The target is the bacterial ribonuclease VapC.

Target sequence: MILVDTSAWIDFFRGRRPLAEMVQQSLEANQVAICGPVMTEILRGFKSEKERNVVLPLLEGCRFLSQPDRLWEDAGNCGFHLRRIGKTVKTLDLLIACYAMAHSATILTSDGDFALMKKAGLDIGILP

Starting minibinder: EEEEEEEEYTEEELESFIYLYSVGEFILEKAKKNGSGEKLIEAAKWMVEFAKEIIEEAKKQFQ

Backbone model:
């Protein structure tokens, strides 16, 4: 199961290689998941109703990951511990990482925050 | 009233929707061939249909 984050979705919508191709292949294999934080960012970022109408059906066809029971506490605690070792990451990326861990999903992304979290000890898989 | 809702399409926007149409068709074809979930097949069908309508509308602008 591949959790596609917002950066990868944007690359896919814009045809930006190599992530666009990786997202497409994952969709073809029916392996793509999406979580609430990612959905929120995509929906807020549509430039027009026309773009929304084209893209939204595809997002709704993906597996939607349920909210983990301790999402907020786990994300907050993770952010706290990262900051104590001198690392700051966006709150939304903390939430996405928590979804990935709770669902054993690999994160497909171009955002360096996830590599930084993994290096700091979070048990997450990252593609590429 | 309705004319202003069409708004000007850039060449980049048209290319973007043509790209999405092509990818949607490919996903639909592969999902059907692989027997992948009906939910994804339905989603790809709608994506293709909406992109096609937008492309047809945009092409009127560039005539």
């Amino acid at each position: 199961m591949i959790l596609v984050d917002t950066s990868a979705w944007i690359d896919f919508f814009r045809g930006r290689r190599p992530l666009a191709e990786m997202v497409q292949q994952s969709l073809e294999a029916n392996q793509v998941a999406i979580c609430g934080p990612v959905m929120t960012e995509i929906l807020r970022g549509f430039k027009s109703e026309k773009e929304r109408n084209v893209v939204l059906p595809l997002l709704e066809g993906c597996r939607f990951l349920s909210q983990p029971d301790r999402l907020w506490e786990d994300a907050g605690n993770c952010g706290f511990h990262l900051r104590r070792i001198g690392k700051t990451v966006k709150t939304l990326d903390l939430l996405i990482a928590c979804y990935a861990m709770a669902h054993s999903a690999t994160i497909l992304t171009s955002d360096g925050d996830f590599a930084l979290m993994k290096k700091a000890g979070l048990d997450i898989g990252i593609l590429p | 009233e309705e004319e202003e809702e069409e708004e000007e399409y850039t060449e980049e926007e048209l290319e973007s929707f043509i790209y999405l149409y092509s990818v949607g068709e490919f996903i639909l074809e592969k999902a059907k061939k692989n027997g992948s979930g009906e939910k994804l097949i339905e989603a790809a069908k709608w994506m293709v249909e909406f992109a096609k309508e937008i492309i047809e509308e945009a092409k009127k602008q560039f005539q």

All structures and binding outcomes here are computed predictions, with no measured affinities behind them.

The first variant makes Phe17→Leu in the binder's first helix and Glu57→Asp in its second. Phe17 rests against target Lys50, Glu51 and Val54, while Glu57 grazes Lys50. The pair is predicted to weaken binding greatly, and no reliable pose emerges. Leucine may cover this patch less well than a flat ring.

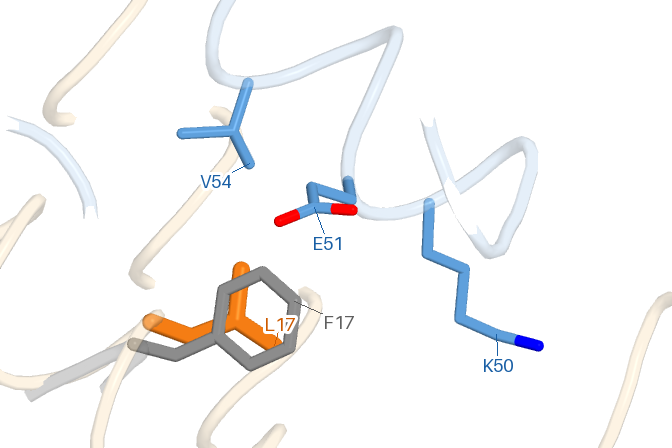
Phe17→Leu beside Lys50, Glu51 and Val54, with the old side chain gray, the new one orange and target residues blue. Throughout, dashed lines are the polar contacts of just the one model drawn; the discussion ignores those that don't recur across predictions.

Glu5→Asp and Glu7→Ile alter the binder's N-terminal loop, where neither glutamate steadily touches the target. The replacements are expected to hurt badly, leaving the pose uncertain. The starting contacts do not explain this.

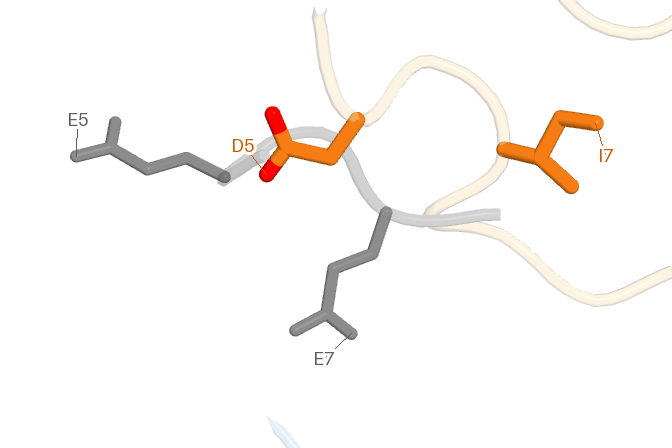
Glu5→Asp and Glu7→Ile overlaid on the starting pose, with no target residue near enough to draw.

Tyr19→Asn, Leu20→Tyr, Val23→Leu and Phe50→Val come together. In the first helix, Tyr19 hydrogen-bonds to the target's Phe12 backbone, Leu20 meets its Phe13 and Val54, and Val23 its Phe12 and Gln24. Phe50, in the second, covers target Asn53, Val54 and Pro57. The set is predicted to impair binding severely. Tyr20 gains a hydrogen bond to target Glu51, but Asn19 trades ring packing for a bond to the Phe13 backbone, and Val50 reaches only Val54. Lost aromatic surface may outweigh the gains.

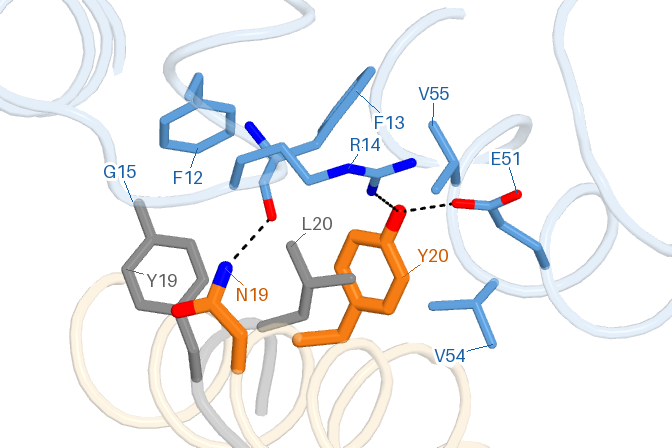
Leu20→Tyr and Tyr19→Asn among target Phe12, Phe13, Glu51 and Val54.

Ser16→Tyr and Val23→Thr both sit in the first helix, where Ser16 brushes target Phe13 and Val23 touches Phe12 and Gln24. This variant is predicted to strengthen binding and becomes the current lead. Tyr16 lies against target Phe13 and Glu51 and hydrogen-bonds to Arg14 and Glu51, while Thr23 keeps Phe12. A ring with a polar tip plausibly suits this partly charged surface, though neither replacement is tried alone.

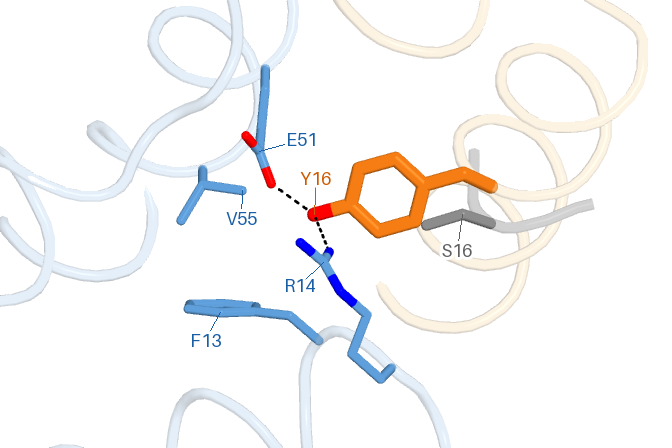
Ser16→Tyr near target Phe13, Arg14 and Glu51.

Ala31→Ile enlarges a first-helix residue that skims target Glu28, and Phe50→Gln removes the ring over target Asn53, Val54 and Pro57. Together they are predicted to destabilize the complex. Ile31 now presses against Glu28, but Gln50 retains only Val54, suggesting that a flexible amide is a poor substitute for the ring.

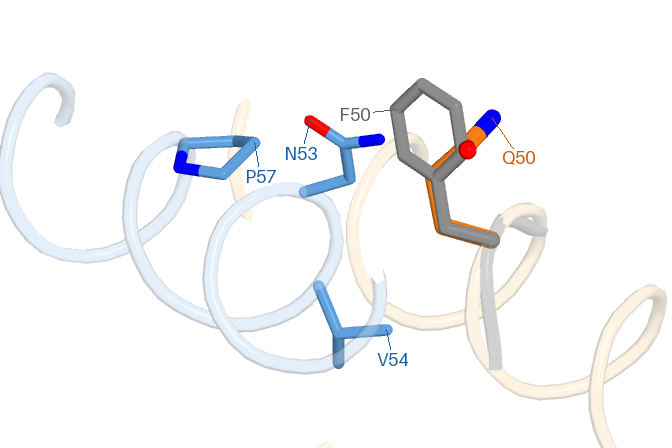
Phe50→Gln beside target Asn53, Val54 and Pro57.

Glu7→Gln neutralizes a loop residue without steady contacts, while Phe17→His changes the ring on target Lys50, Glu51 and Val54. The combination is predicted to weaken binding sharply and gives no dependable pose. Histidine may be too small and polar here, although the lost charge could also matter.

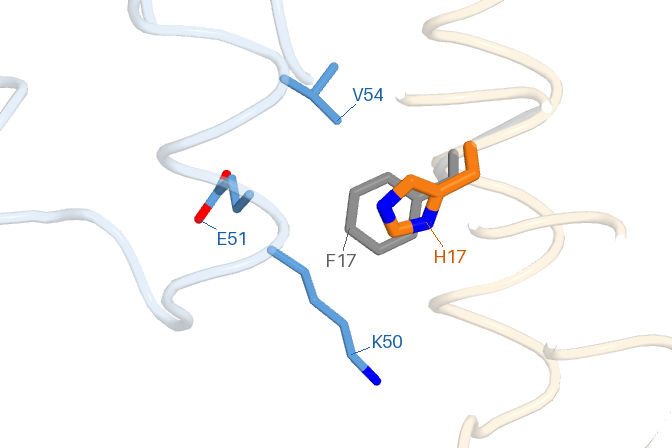
Phe17→His overlaid on the lead's pose, near target Lys50, Glu51 and Val54.

Leu20→Tyr is paired with Lys39→His. Leu20 sits on target Val54, and Lys39, early in the second helix, on Gly61. The pair is expected to hurt considerably, with no settled placement for the binder. Tyrosine may be too bulky for this central hydrophobic site.

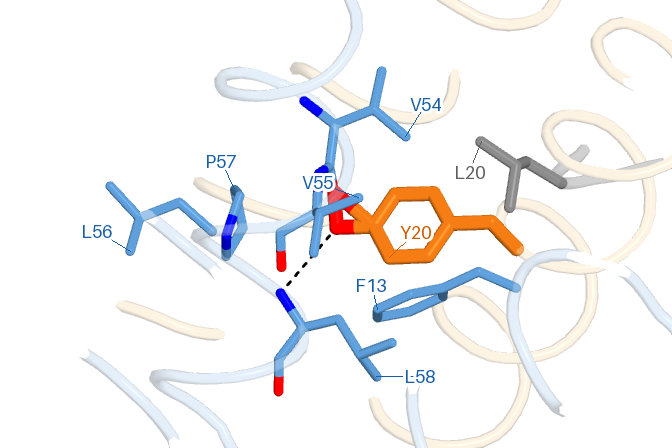
Leu20→Tyr near target Phe13, Val54, Val55 and Leu58.

In the second helix, Phe50→Trp and Ile54→Met replace residues that meet target Asn53, Val54 and Pro57, and target Lys50, respectively. The variant is predicted to destabilize the complex greatly, and its pose is unresolved. The larger ring may fit poorly, or methionine may pack less firmly than isoleucine.

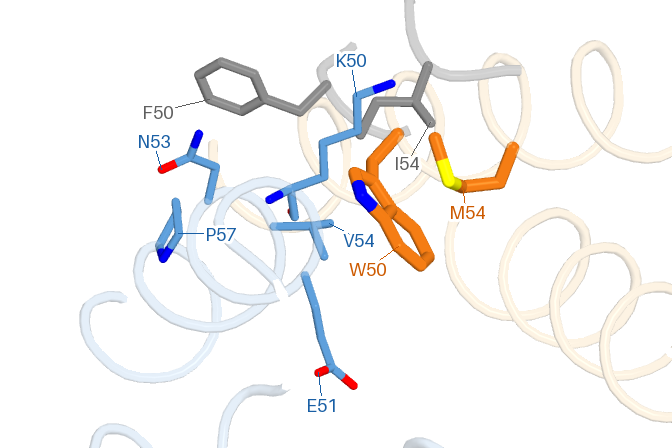
Phe50→Trp and Ile54→Met facing target Lys50, Asn53, Val54 and Pro57.

Gly37→Asn changes the loop between the helices, barely within reach of target Asn30. Met47→Ser shortens a second-helix side chain lying on target Val54 and Leu58. These replacements are predicted to improve binding, giving a new lead. Ser47 hydrogen-bonds to the Val54 backbone and still touches Leu58, whereas Asn37 makes only glancing contact. Binder Leu20 and Thr23 both gain target Phe13, so the smaller serine may let the helices settle closer.

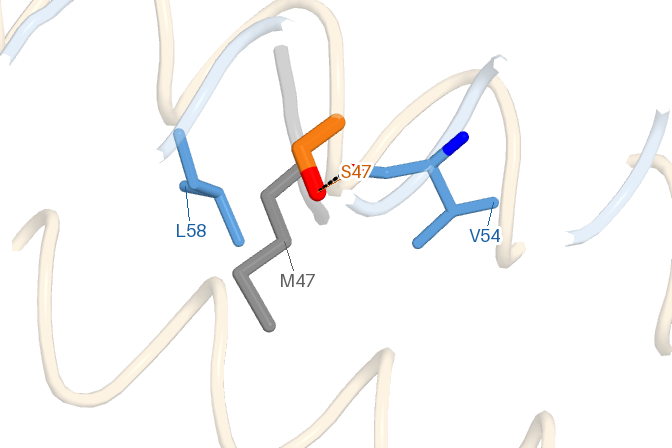
Met47→Ser beside target Val54 and Leu58.

Phe17→Tyr, Tyr19→Met, Leu40→Phe and Ser47→Pro span both helices. Phe17 covers target Lys50, Glu51 and Val54, Tyr19 bonds to the target's Phe12 and Gly15 backbone, Leu40 touches its Gly61, and Ser47 bonds to its Val54 backbone. A large loss of binding is predicted, with no trustworthy pose. Methionine and proline cannot supply those hydrogen bonds, and proline tends to break helices, but no single cause is isolated.

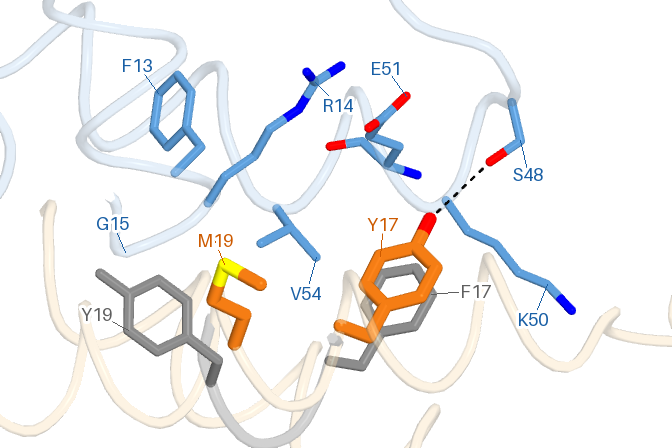
Tyr19→Met and Phe17→Tyr near target Phe13, Gly15, Lys50 and Glu51.

Ala31→Leu and Ala44→Leu add bulk to each helix. Ala31 has no steady partner in the current lead, and Ala44 just reaches target Leu58. Predicted binding is essentially unchanged, so the lead stays. The leucines pack against target Glu28 and Leu58, but losses elsewhere, including binder Tyr9's hydrogen bond to target Lys50, may cancel the gain.

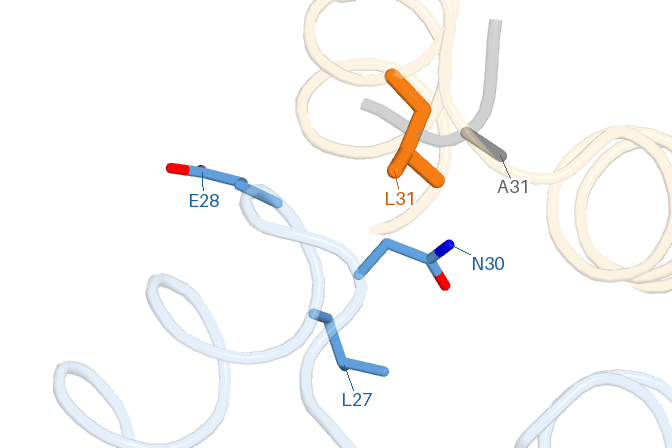
Ala31→Leu near target Leu27, Glu28 and Asn30.

Another variant combines Tyr9→Gln, Asn34→Tyr, Ala43→Tyr and Ser47→Ile. Loop residue Tyr9 bonds to target Lys50, while the helical Asn34, Ala43 and Ser47 meet target Asn30, Pro57 and the Val54 backbone, respectively. The set is predicted to impair binding heavily, and no clear pose results. Crowding at binder position 43 and loss of the serine hydroxyl are both plausible causes.

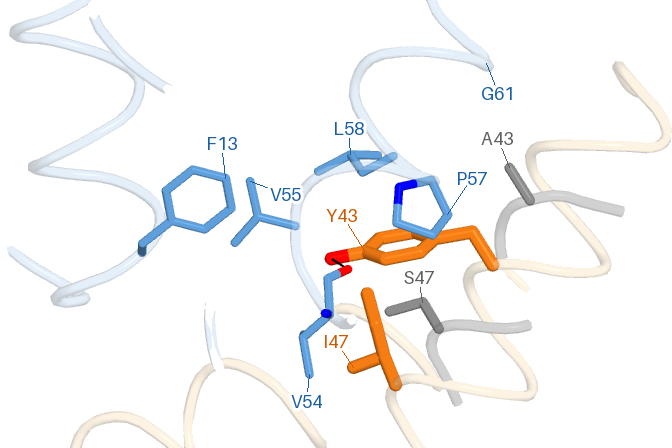
Ala43→Tyr and Ser47→Ile near target Val54, Pro57 and Leu58.

Tyr19→Val replaces the ring that runs along target Phe13, Arg14 and Gly15 and bonds to the backbone there. Ala43→Glu puts a charge where alanine touches target Pro57. The two are predicted to weaken binding greatly. Val19 keeps only Arg14 and loses the hydrogen bonds, while Glu43 lies near target Glu60, where like charges probably repel.

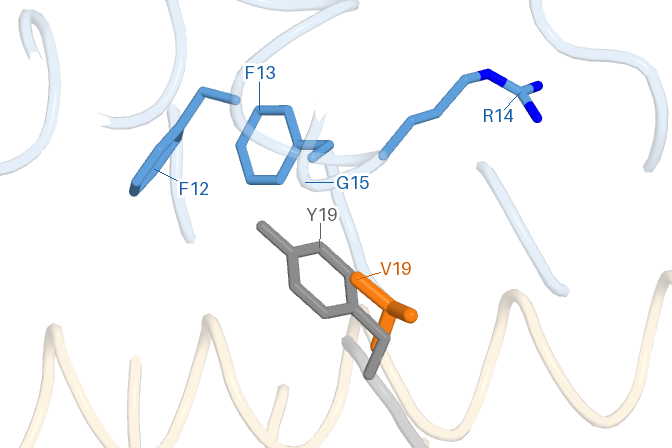
Tyr19→Val beside target Phe12, Phe13, Arg14 and Gly15.

Ala43→Val and Ala51→Ser modify second-helix alanines resting on target Pro57 and Val54, respectively. They are expected to hurt substantially. Both contacts survive, though binder Asn34 and Lys39 lose target Asn30 and Gly61. These shifts hardly explain so large a drop, but branched valine may be awkward in a tight helical site.

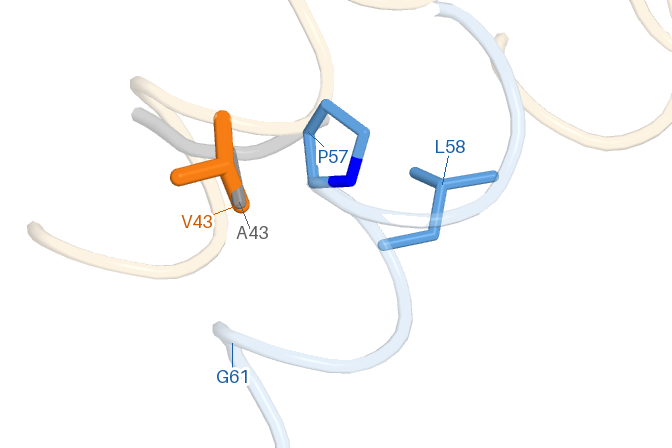
Ala43→Val near target Pro57, Leu58 and Gly61.

Glu7→Gln, Tyr16→Met, Leu20→Tyr and Asn37→Glu are made together. In the current lead, Glu7 forms a salt bridge with target Lys50, Tyr16 bonds to target Glu51, Leu20 nestles among target Phe13, Val54 and Val55, and Asn37 grazes target Asn30 and Gly61. The variant is predicted to destabilize the complex severely and has no convincing pose. It removes a charge pair and a hydroxyl while possibly crowding the center, and any of these could contribute.

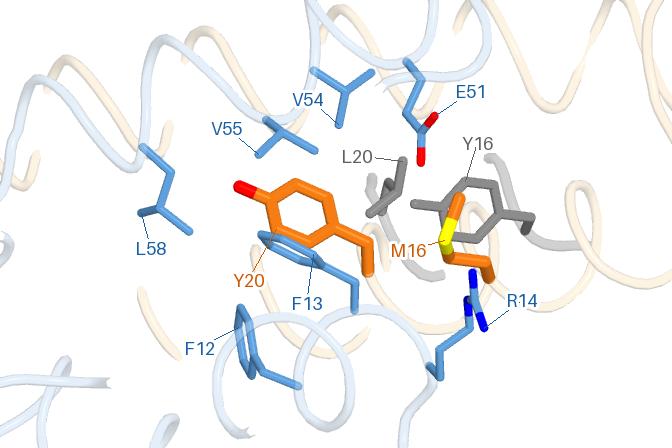
Leu20→Tyr and Tyr16→Met among target Phe13, Arg14, Glu51 and Val54.

Phe26→Lys and Asn34→Thr fall in the first helix, where Phe26 spreads over target Gln24, Leu27 and Glu28 and Asn34 touches Asn30. The pair is predicted to impair binding. Lys26 only skims Gln24 and Glu28, and Thr34 has no steady contact. A nearby opposite charge apparently does not make up for the lost packing.

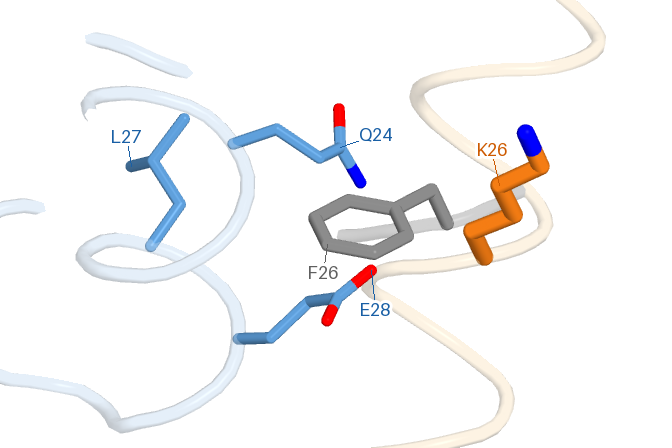
Phe26→Lys beside target Gln24, Leu27 and Glu28.

Glu5→Asp, Phe17→Tyr, Ala43→Gly and Trp46→Ile are combined. Phe17 lies on target Lys50, Glu51 and Val54, and Ala43 on Pro57, while Glu5 and Trp46 lack steady partners in the current lead. This variant is predicted to strengthen binding and takes the lead. Tyr17 preserves the ring contacts and adds hydrogen bonds to target Ser48 and the Glu51 backbone. Ile46 picks up target Pro57 as Gly43 all but leaves it, and Asp5 stays unengaged. The new hydroxyl is a likely contributor, though credit cannot be divided, and the earlier setback with Tyr17 probably arose from its companion replacements.

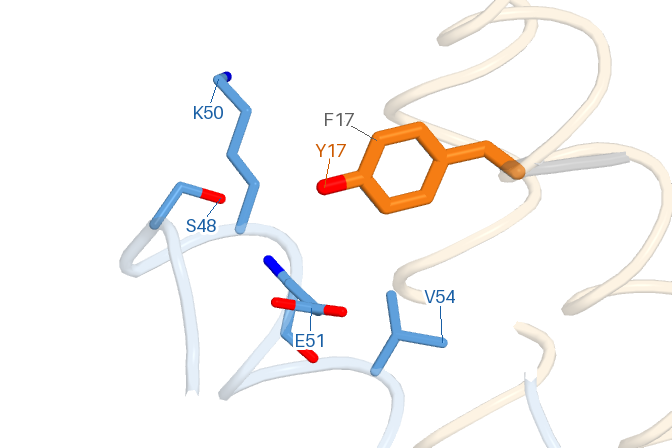
Phe17→Tyr among target Ser48, Lys50, Glu51 and Val54.

This lead is the best design overall, with a confidently modelled interface and far better predicted binding than the start. It carries Glu5→Asp, Ser16→Tyr, Phe17→Tyr, Val23→Thr, Gly37→Asn, Ala43→Gly, Trp46→Ile and Met47→Ser.

Final sequence: EEEEDEEEYTEEELEYYIYLYSTGEFILEKAKKNGSNEKLIEGAKISVEFAKEIIEEAKKQFQ

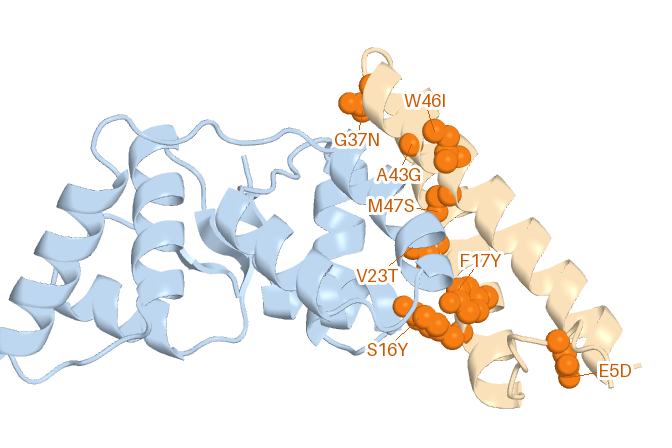
The final complex, with the target pale blue, the binder pale orange and side chains that differ from the start as orange spheres.

The predictions favor a binder that covers the target's hydrophobic Phe12, Phe13, Val54, Pro57 and Leu58 and hydrogen-bonds around their margins. Tyrosines at binder positions 16, 17 and 19 do both jobs, reaching target Glu51, Ser48 and the backbone at Phe12 and Gly15. Between them and the second helix, the favored arrangement has leucine at 20, a small hydroxyl at 47 and very little side chain at 43. Phenylalanines at 26 and 50 and isoleucines at 27 and 46 extend the packing. At the edges, binder Glu7 and Glu57 pair with target Lys50, and binder Lys30 with target Glu28.

Since replacements always come in groups, the cautions are inferences. The predictions disfavor losing the rings at 17, 19, 26 or 50, putting histidine at 17, tyrosine at 20 or tryptophan at 50, and enlarging position 43, particularly with an acid near target Glu60. Added hydrophobic bulk at 31 and 44 brings no predicted gain.